Nanobody side chains at the surface of a lipoyl-binding domain

The target is a lipoyl-binding domain-containing protein from Bacteroidota.

Target sequence: MFIIDNTEYRTTLSAKYLKRKPYIIKNPKMLLAFMPGNIEEICVKKNDLVKMGEKLLVLEAMKMKNEILSPFDGKIKQVLVNKNDKVVKSQLLIELQ

Starting nanobody, numbered sequentially along the chain: QVQLVESGGGLVQAGDSLRLSCAASGRTSSIELVAWFRQAPGKEREFVAAIMWYLPIVYYADSVRGRFTISKDNAKNTVNLRMNSLKSEDTAIYYCAAIVELTEDGLQEPGEYDYWGQGTQVTVSS

Predicted starting complex, target first:
Amino acid sequence: MFIIDNTEYRTTLSAKYLKRKPYIIKNPKMLLAFMPGNIEEICVKKNDLVKMGEKLLVLEAMKMKNEILSPFDGKIKQVLVNKNDKVVKSQLLIELQ
Amino acid sequence: QVQLVESGGGLVQAGDSLRLSCAASGRTSSIELVAWFRQAPGKEREFVAAIMWYLPIVYYADSVRGRFTISKDNAKNTVNLRMNSLKSEDTAIYYCAAIVELTEDGLQEPGEYDYWGQGTQVTVSS
Repeated sequence: MFIIDNTEYRTTLSAKYLKRKPYIIKNPKMLLAFMPGNIEEICVKKNDLVKMGEKLLVLEAMKMKNEILSPFDGKIKQVLVNKNDKVVKSQLLIELQ
Repeated sequence: QVQLVESGGGLVQAGDSLRLSCAASGRTSSIELVAWFRQAPGKEREFVAAIMWYLPIVYYADSVRGRFTISKDNAKNTVNLRMNSLKSEDTAIYYCAAIVELTEDGLQEPGEYDYWGQGTQVTVSS
């Protein structure tokens, strides 16, 4: 809460602003479960070097094998799930550095 | 509001590769997911592959997994489908489709898609 300029959020971060920016850009180094599901495959481990587009894991949800890819060239900081784990929406799966 | 135009279809031999492109225009910031469907003569449209517009998440039908690769060129607002090891059963009209409000419902249902291209023919001769 903040006004003054800053007294209100300017809840004027209004529908118009949100339409122009339909997403809040999340931390691309933190790969979250897009939806609930089961971890079917883990393709990487801590300290692996990965390239943009490289398959990191497979999340099975709603009868679909969702391949989650690396968004950039980087290094695996940690893998927080194991094969056959059940995950919930927004659960952190892999962190990149 | 969103227009989708497919290109890259043609006549090829079994075993060949082909690259399809789907150029998106209009209010492309509203797109959440783009998919390729295909329709062979006498059959219903079937899901081929999809890619999320803003996340590095891809999906493949089992019949094409390992042979087809979907990717997005952000600079051109274009989704590409690289089709390798083509078979005669891949012969179809290929359609690009977009969802502007993604739900947890199945991506394989054509009725979930808000915008469609007009299609591009792929013919694979044996």

Every structure and binding outcome described here comes from computation rather than measurement.

The first design makes the replacement V58L in CDR2, where the valine shares a backbone hydrogen bond with target E67 and packs against E67 and L69. The predicted interaction with the target suffers. No reliable pose emerges, but β-branched valine may suit this strand-like pairing better than leucine. The starting sequence remains the reference, the best design so far.

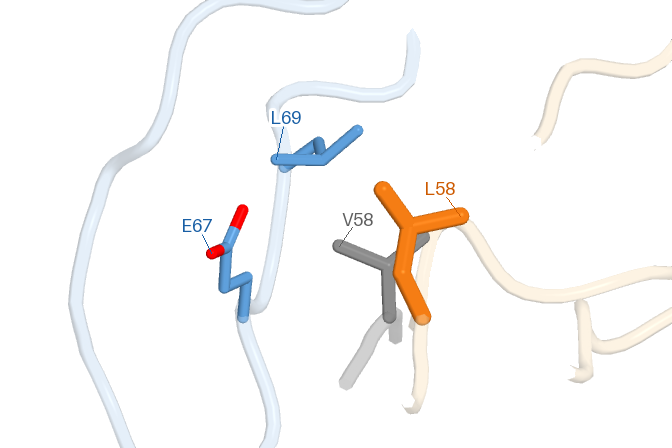
V58L beside target E67 and L69, with the old side chain gray, the new one orange and target residues blue. Only one of the repeated predictions is pictured each time, with dashes for its possible hydrogen bonds; the text goes by what most predictions agree on, which may be fewer bonds.

L55N alters a CDR2 leucine that only grazes target F34. There is reason to expect much weaker binding, and the reference stands. The variant cannot be placed with confidence. So light a contact hardly explains the loss, though leucine may also support the shape of its loop.

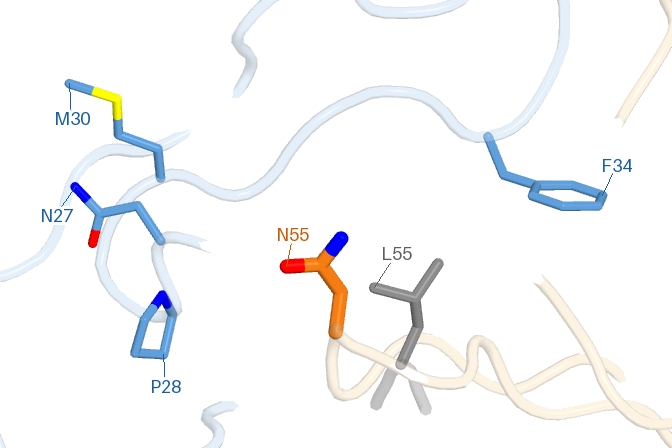
L55N with target N27, P28, M30 and F34.

D105Q removes a charge from a CDR3 position that brushes target M62. Predicted recognition of the target is essentially intact. Glutamine makes the same faint contact, suggesting that the charge matters little. The reference keeps aspartate.

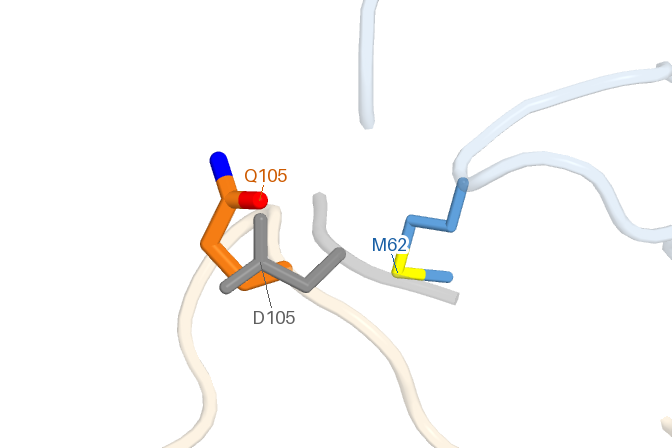
D105Q near target M62.

M52F replaces a CDR2 methionine that rests on target F34. The computed effect on binding is favorable. Phenylalanine reaches both F34 and M62, and its rigid ring plausibly fills this hydrophobic patch better. Binder I57 gains contact with target N66, while binder Y59 loses its hydrogen bond to N66 and framework F47 leaves target M64. This design becomes the reference.

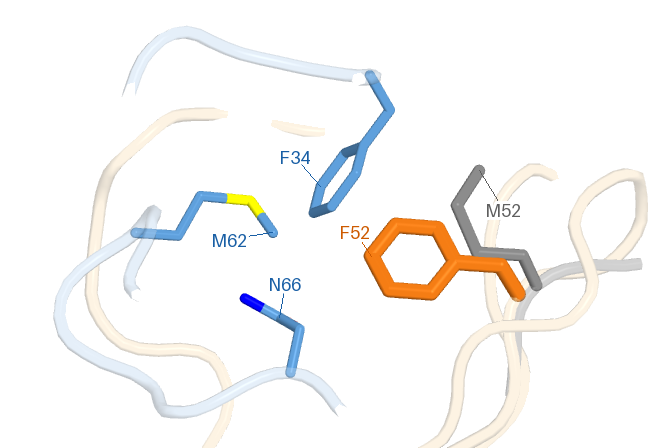
M52F with target F34, M62 and N66.

V100E, L102V and Q108P arrive together in CDR3. In the reference, L102 packs on target M62, and the other two have no steady contact. The modelled interaction benefits. The pose shifts, with E100 just reaching target K21, V102 brushing M35 and M62, and P108 making no lasting contact. Binder L107 loses its packing on M62. These light contacts explain little, although proline might stiffen the loop. All three replacements enter the reference.

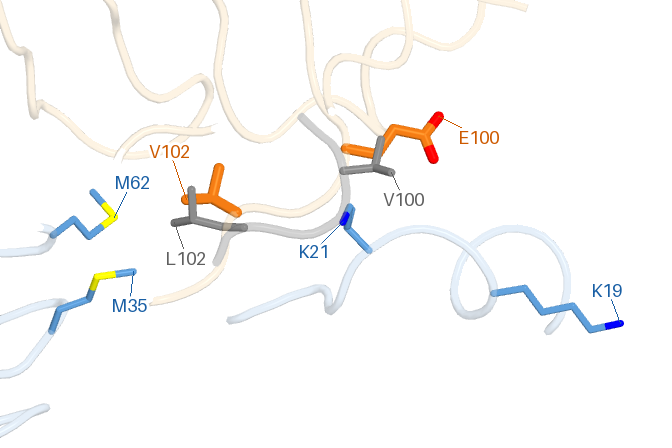
L102V and V100E with target K19, K21, M35 and M62.

L55Y exchanges a leucine that now packs on target F34. Binding is expected to be much weaker. Tyrosine gives up F34 for a glancing contact with target K26, perhaps because the larger, more polar side chain does not fit where leucine lies. The reference is unchanged.

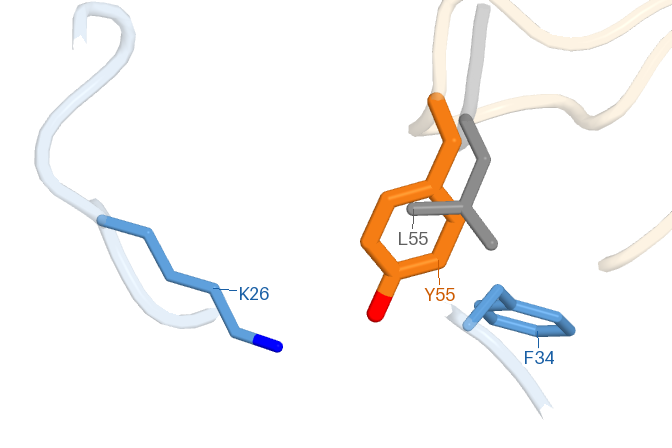
L55Y with target K26 and F34.

I57L swaps one isomer for another at a CDR2 position packed against target F34, N66 and I68. Predicted recognition is far poorer, so the reference retains isoleucine. No dependable pose is found. Since size and hydrophobicity are preserved, the site probably selects for shape, including the branch next to the backbone.

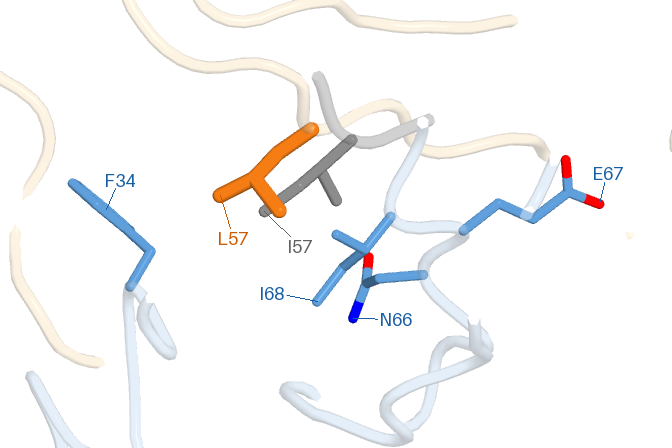
I57L among target F34, N66, E67 and I68.

The next design combines R27L and S29A in CDR1 with Y59F in CDR2. Binder R27 lies near the like-charged target R20, S29 has no steady contact, and Y59 packs on target M64. The predicted effect on binding is favorable. F59 contacts target M62, M64 and N66, and binder F47 returns to M64, while L27 and A29 make no lasting contact. Relief of repulsion and better packing against the methionines could each contribute. The three replacements join the reference together.

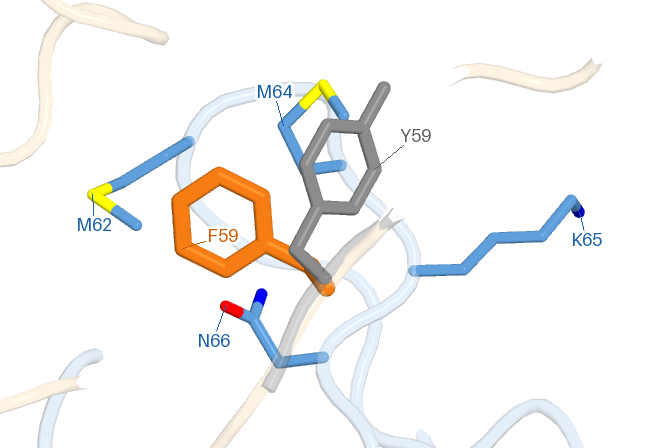
Y59F with target M62, M64, K65 and N66.

P56I replaces a CDR2 proline that packs on target L69 and shares a backbone hydrogen bond with it. The computed interaction suffers severely, leaving the reference in place. The variant has no trustworthy pose. Proline may hold the backbone ready for pairing, and a bulkier residue may also crowd the site.

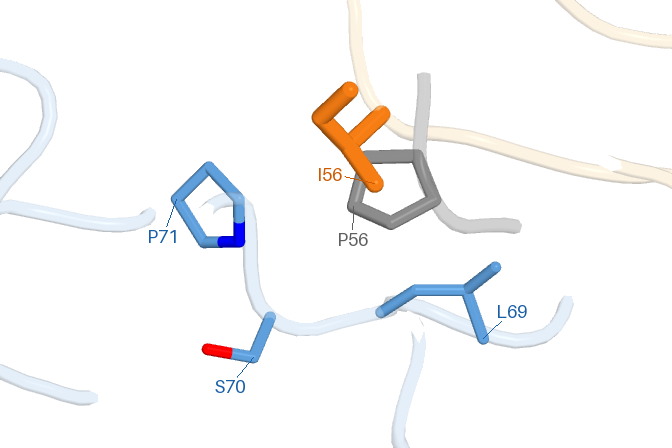
P56I beside target L69, S70 and P71.

P56Y, I57H and G106H are made together. Binder P56 pairs with target L69, I57 sits against F34, N66 and I68, and G106 in CDR3 skims M62. There is reason to expect much weaker binding, and the reference is kept. No pose is convincing. The two CDR2 changes are likely suspects, given the earlier results at both positions, but histidine at 106 cannot be cleared.

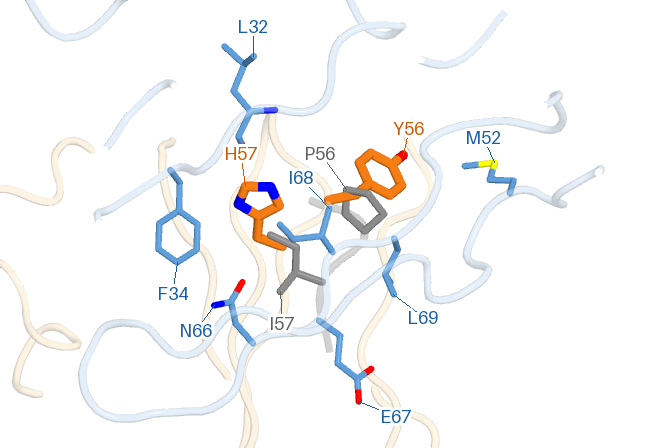
P56Y and I57H with target residues including F34, N66, I68 and L69.

F59Y, V102L and P108Q restore three starting residues. Binder F59 packs on target M62, M64 and N66, V102 packs on M62, and P108 has no steady partner. Modelled recognition is far poorer. In a shifted pose, Y59 meets target M64 and K65, L102 loses its contact, and Q108 grazes K63 and M64. Binder A29 gains target R20 and binder L107 gains M62, but F47 leaves M64. The reference keeps its three residues, which appear valuable at least as a set.

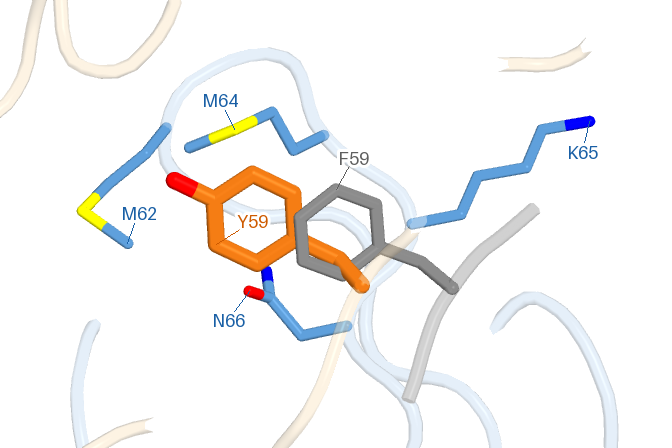
F59Y with target M62, M64, K65 and N66.

E104G, G106F and L107F reshape CDR3. Binder E104 packs on target M35 and P36, G106 brushes M62, and L107 packs on M64 while forming a backbone hydrogen bond with M62. The computed effect is strongly unfavorable, and the reference holds. The complex cannot be modelled reliably. Removing one packing side chain and adding two rings may spoil the loop's fit.

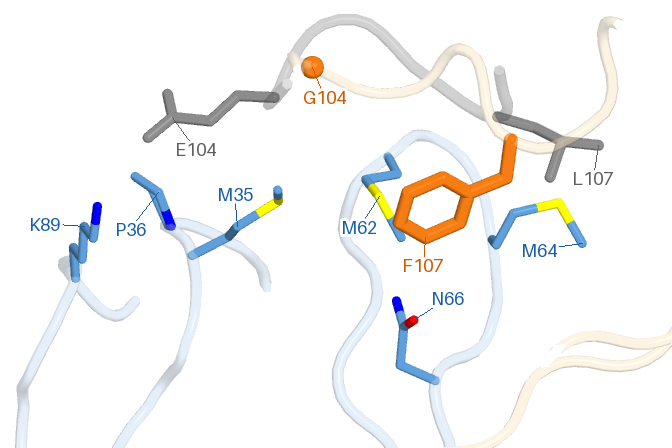
L107F and E104G laid onto the earlier design's pose, with target residues including M35, P36, M62 and M64.

L55Y is now tried on the current reference, where the leucine still packs on target F34. The predicted interaction suffers, plainly though less severely than before. Tyrosine packs against target K26 and hydrogen-bonds to it, which apparently does not compensate for leaving F34. Leucine is retained.

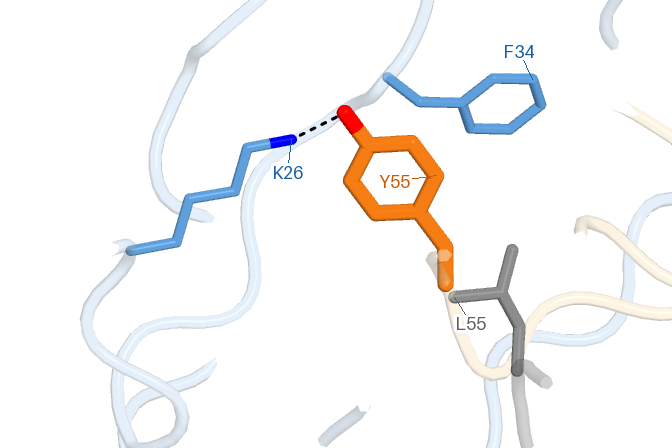
L55Y shown with target K26 and F34.

F52M and F59Y are combined with T103R in CDR3. Binder F52 packs on target F34 and M62, F59 on M62, M64 and N66, and T103 lightly meets M35 and M62. Binding is expected to be much weaker, so the reference stays. Binder M52 keeps only F34, R103 grazes M62, and I57 loses target I68. Y59 preserves the packing and adds a hydrogen bond to N66, while salt bridges form from binder R65 to target E67 and from binder E104 to target K89. These polar gains seem unable to offset the lost hydrophobic contact, though the arginine at 103 may carry its own cost.

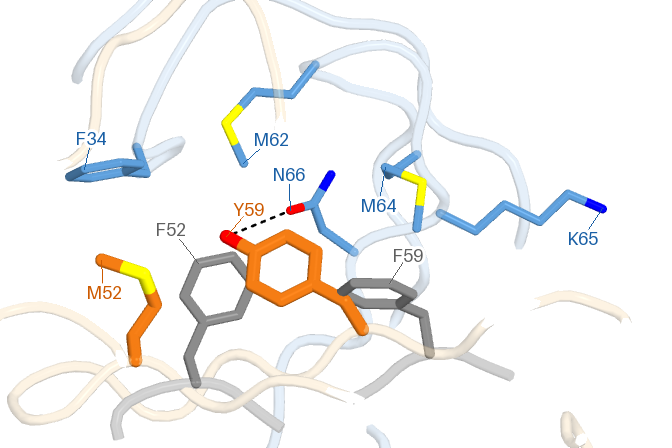
F59Y and F52M with target F34, M62, M64, K65 and N66.

P56A comes with E101R and E104S in CDR3. Binder P56 pairs with and packs on target L69, E101 has no steady contact, and E104 lies on target M35 and P36. Predicted recognition is poorer, and the reference is preserved. The pose shifts, yet A56 keeps both interactions with L69 and adds target P71, so the pairing does not strictly require proline. Neither R101 nor S104 holds a contact. Lost packing at 104, a looser CDR2 or the added positive charge could be responsible.

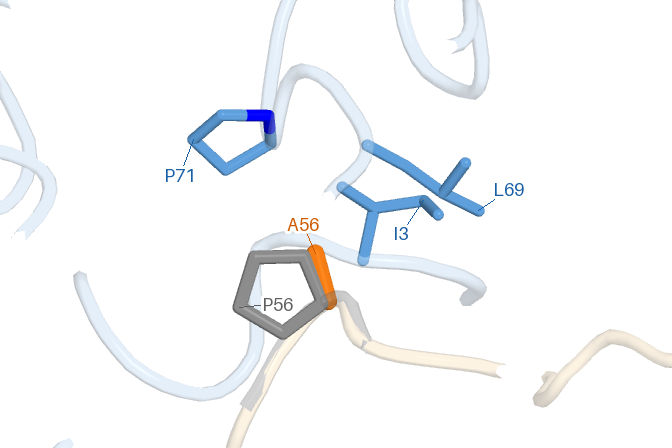
P56A with target I3, L69 and P71, the old binder laid onto the new pose.

I57Y accompanies T103L and L107Y. Binder I57 packs on target F34, N66 and I68, T103 skims M35 and M62, and L107 bonds to the M62 backbone and packs on M64. The computed effect is strongly unfavorable. In a shifted pose, Y57 keeps F34 and I68 and hydrogen-bonds to the backbone of target L32, L103 has no steady contact, and Y107 packs on M62 and M64 without the backbone bond. Binder P56 gains target P71, and binder R65 bonds to the target K65 backbone and forms a salt bridge with E67. However, binder F52 loses M62 and E104 loses M35. The larger rings may displace both loops, and the reference is left as it is.

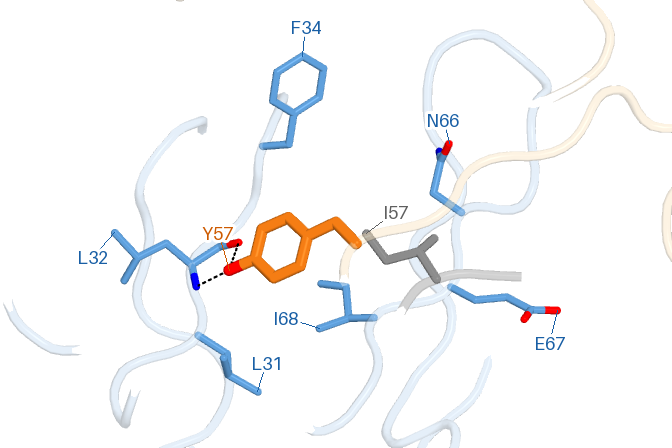
I57Y with target residues including L32, F34, N66 and I68.

The best design overall is therefore the standing reference, carrying R27L, S29A, M52F, Y59F, V100E, L102V and Q108P. Its interface is modelled with confidence, and it is predicted to bind far better than the starting nanobody.

Final sequence: QVQLVESGGGLVQAGDSLRLSCAASGLTASIELVAWFRQAPGKEREFVAAIFWYLPIVFYADSVRGRFTISKDNAKNTVNLRMNSLKSEDTAIYYCAAIEEVTEDGLPEPGEYDYWGQGTQVTVSS

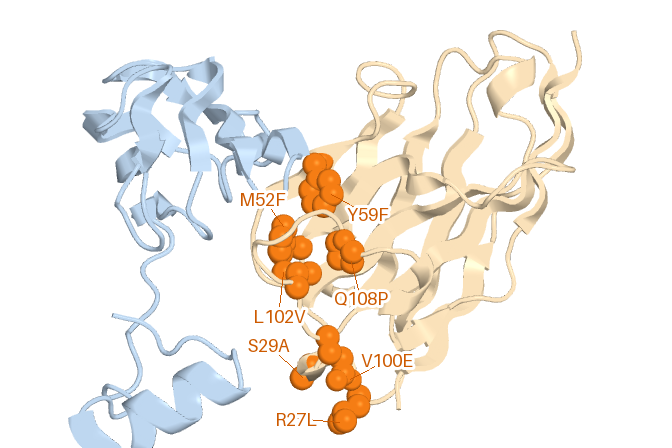
The final complex, with the target pale blue, the binder pale orange and side chains that differ from the start as orange spheres.

The predictions favor a binder that pairs its backbone with the target strand at E67 and L69 and covers the hydrophobic surface of F34, M62 and M64. In CDR2, this means phenylalanine at 52, leucine at 55, a compact residue at 56, preferably proline, and β-branched I57 and V58. Phenylalanine is favored at 59, though it was only tested alongside other replacements. Framework F47 and Y60 add packing on target M64 and E67. In CDR3, the favored arrangement has V102 on target M62, E104 on M35 and P36, and L107 bonded to the M62 backbone and resting on M64, while position 105 tolerates aspartate or glutamine. The models discourage bulkier or differently branched residues at 55 to 58, asparagine at 55, and, less certainly, aromatic rings at 106 and 107. They also weigh against trading close hydrophobic packing for extra hydrogen bonds or salt bridges.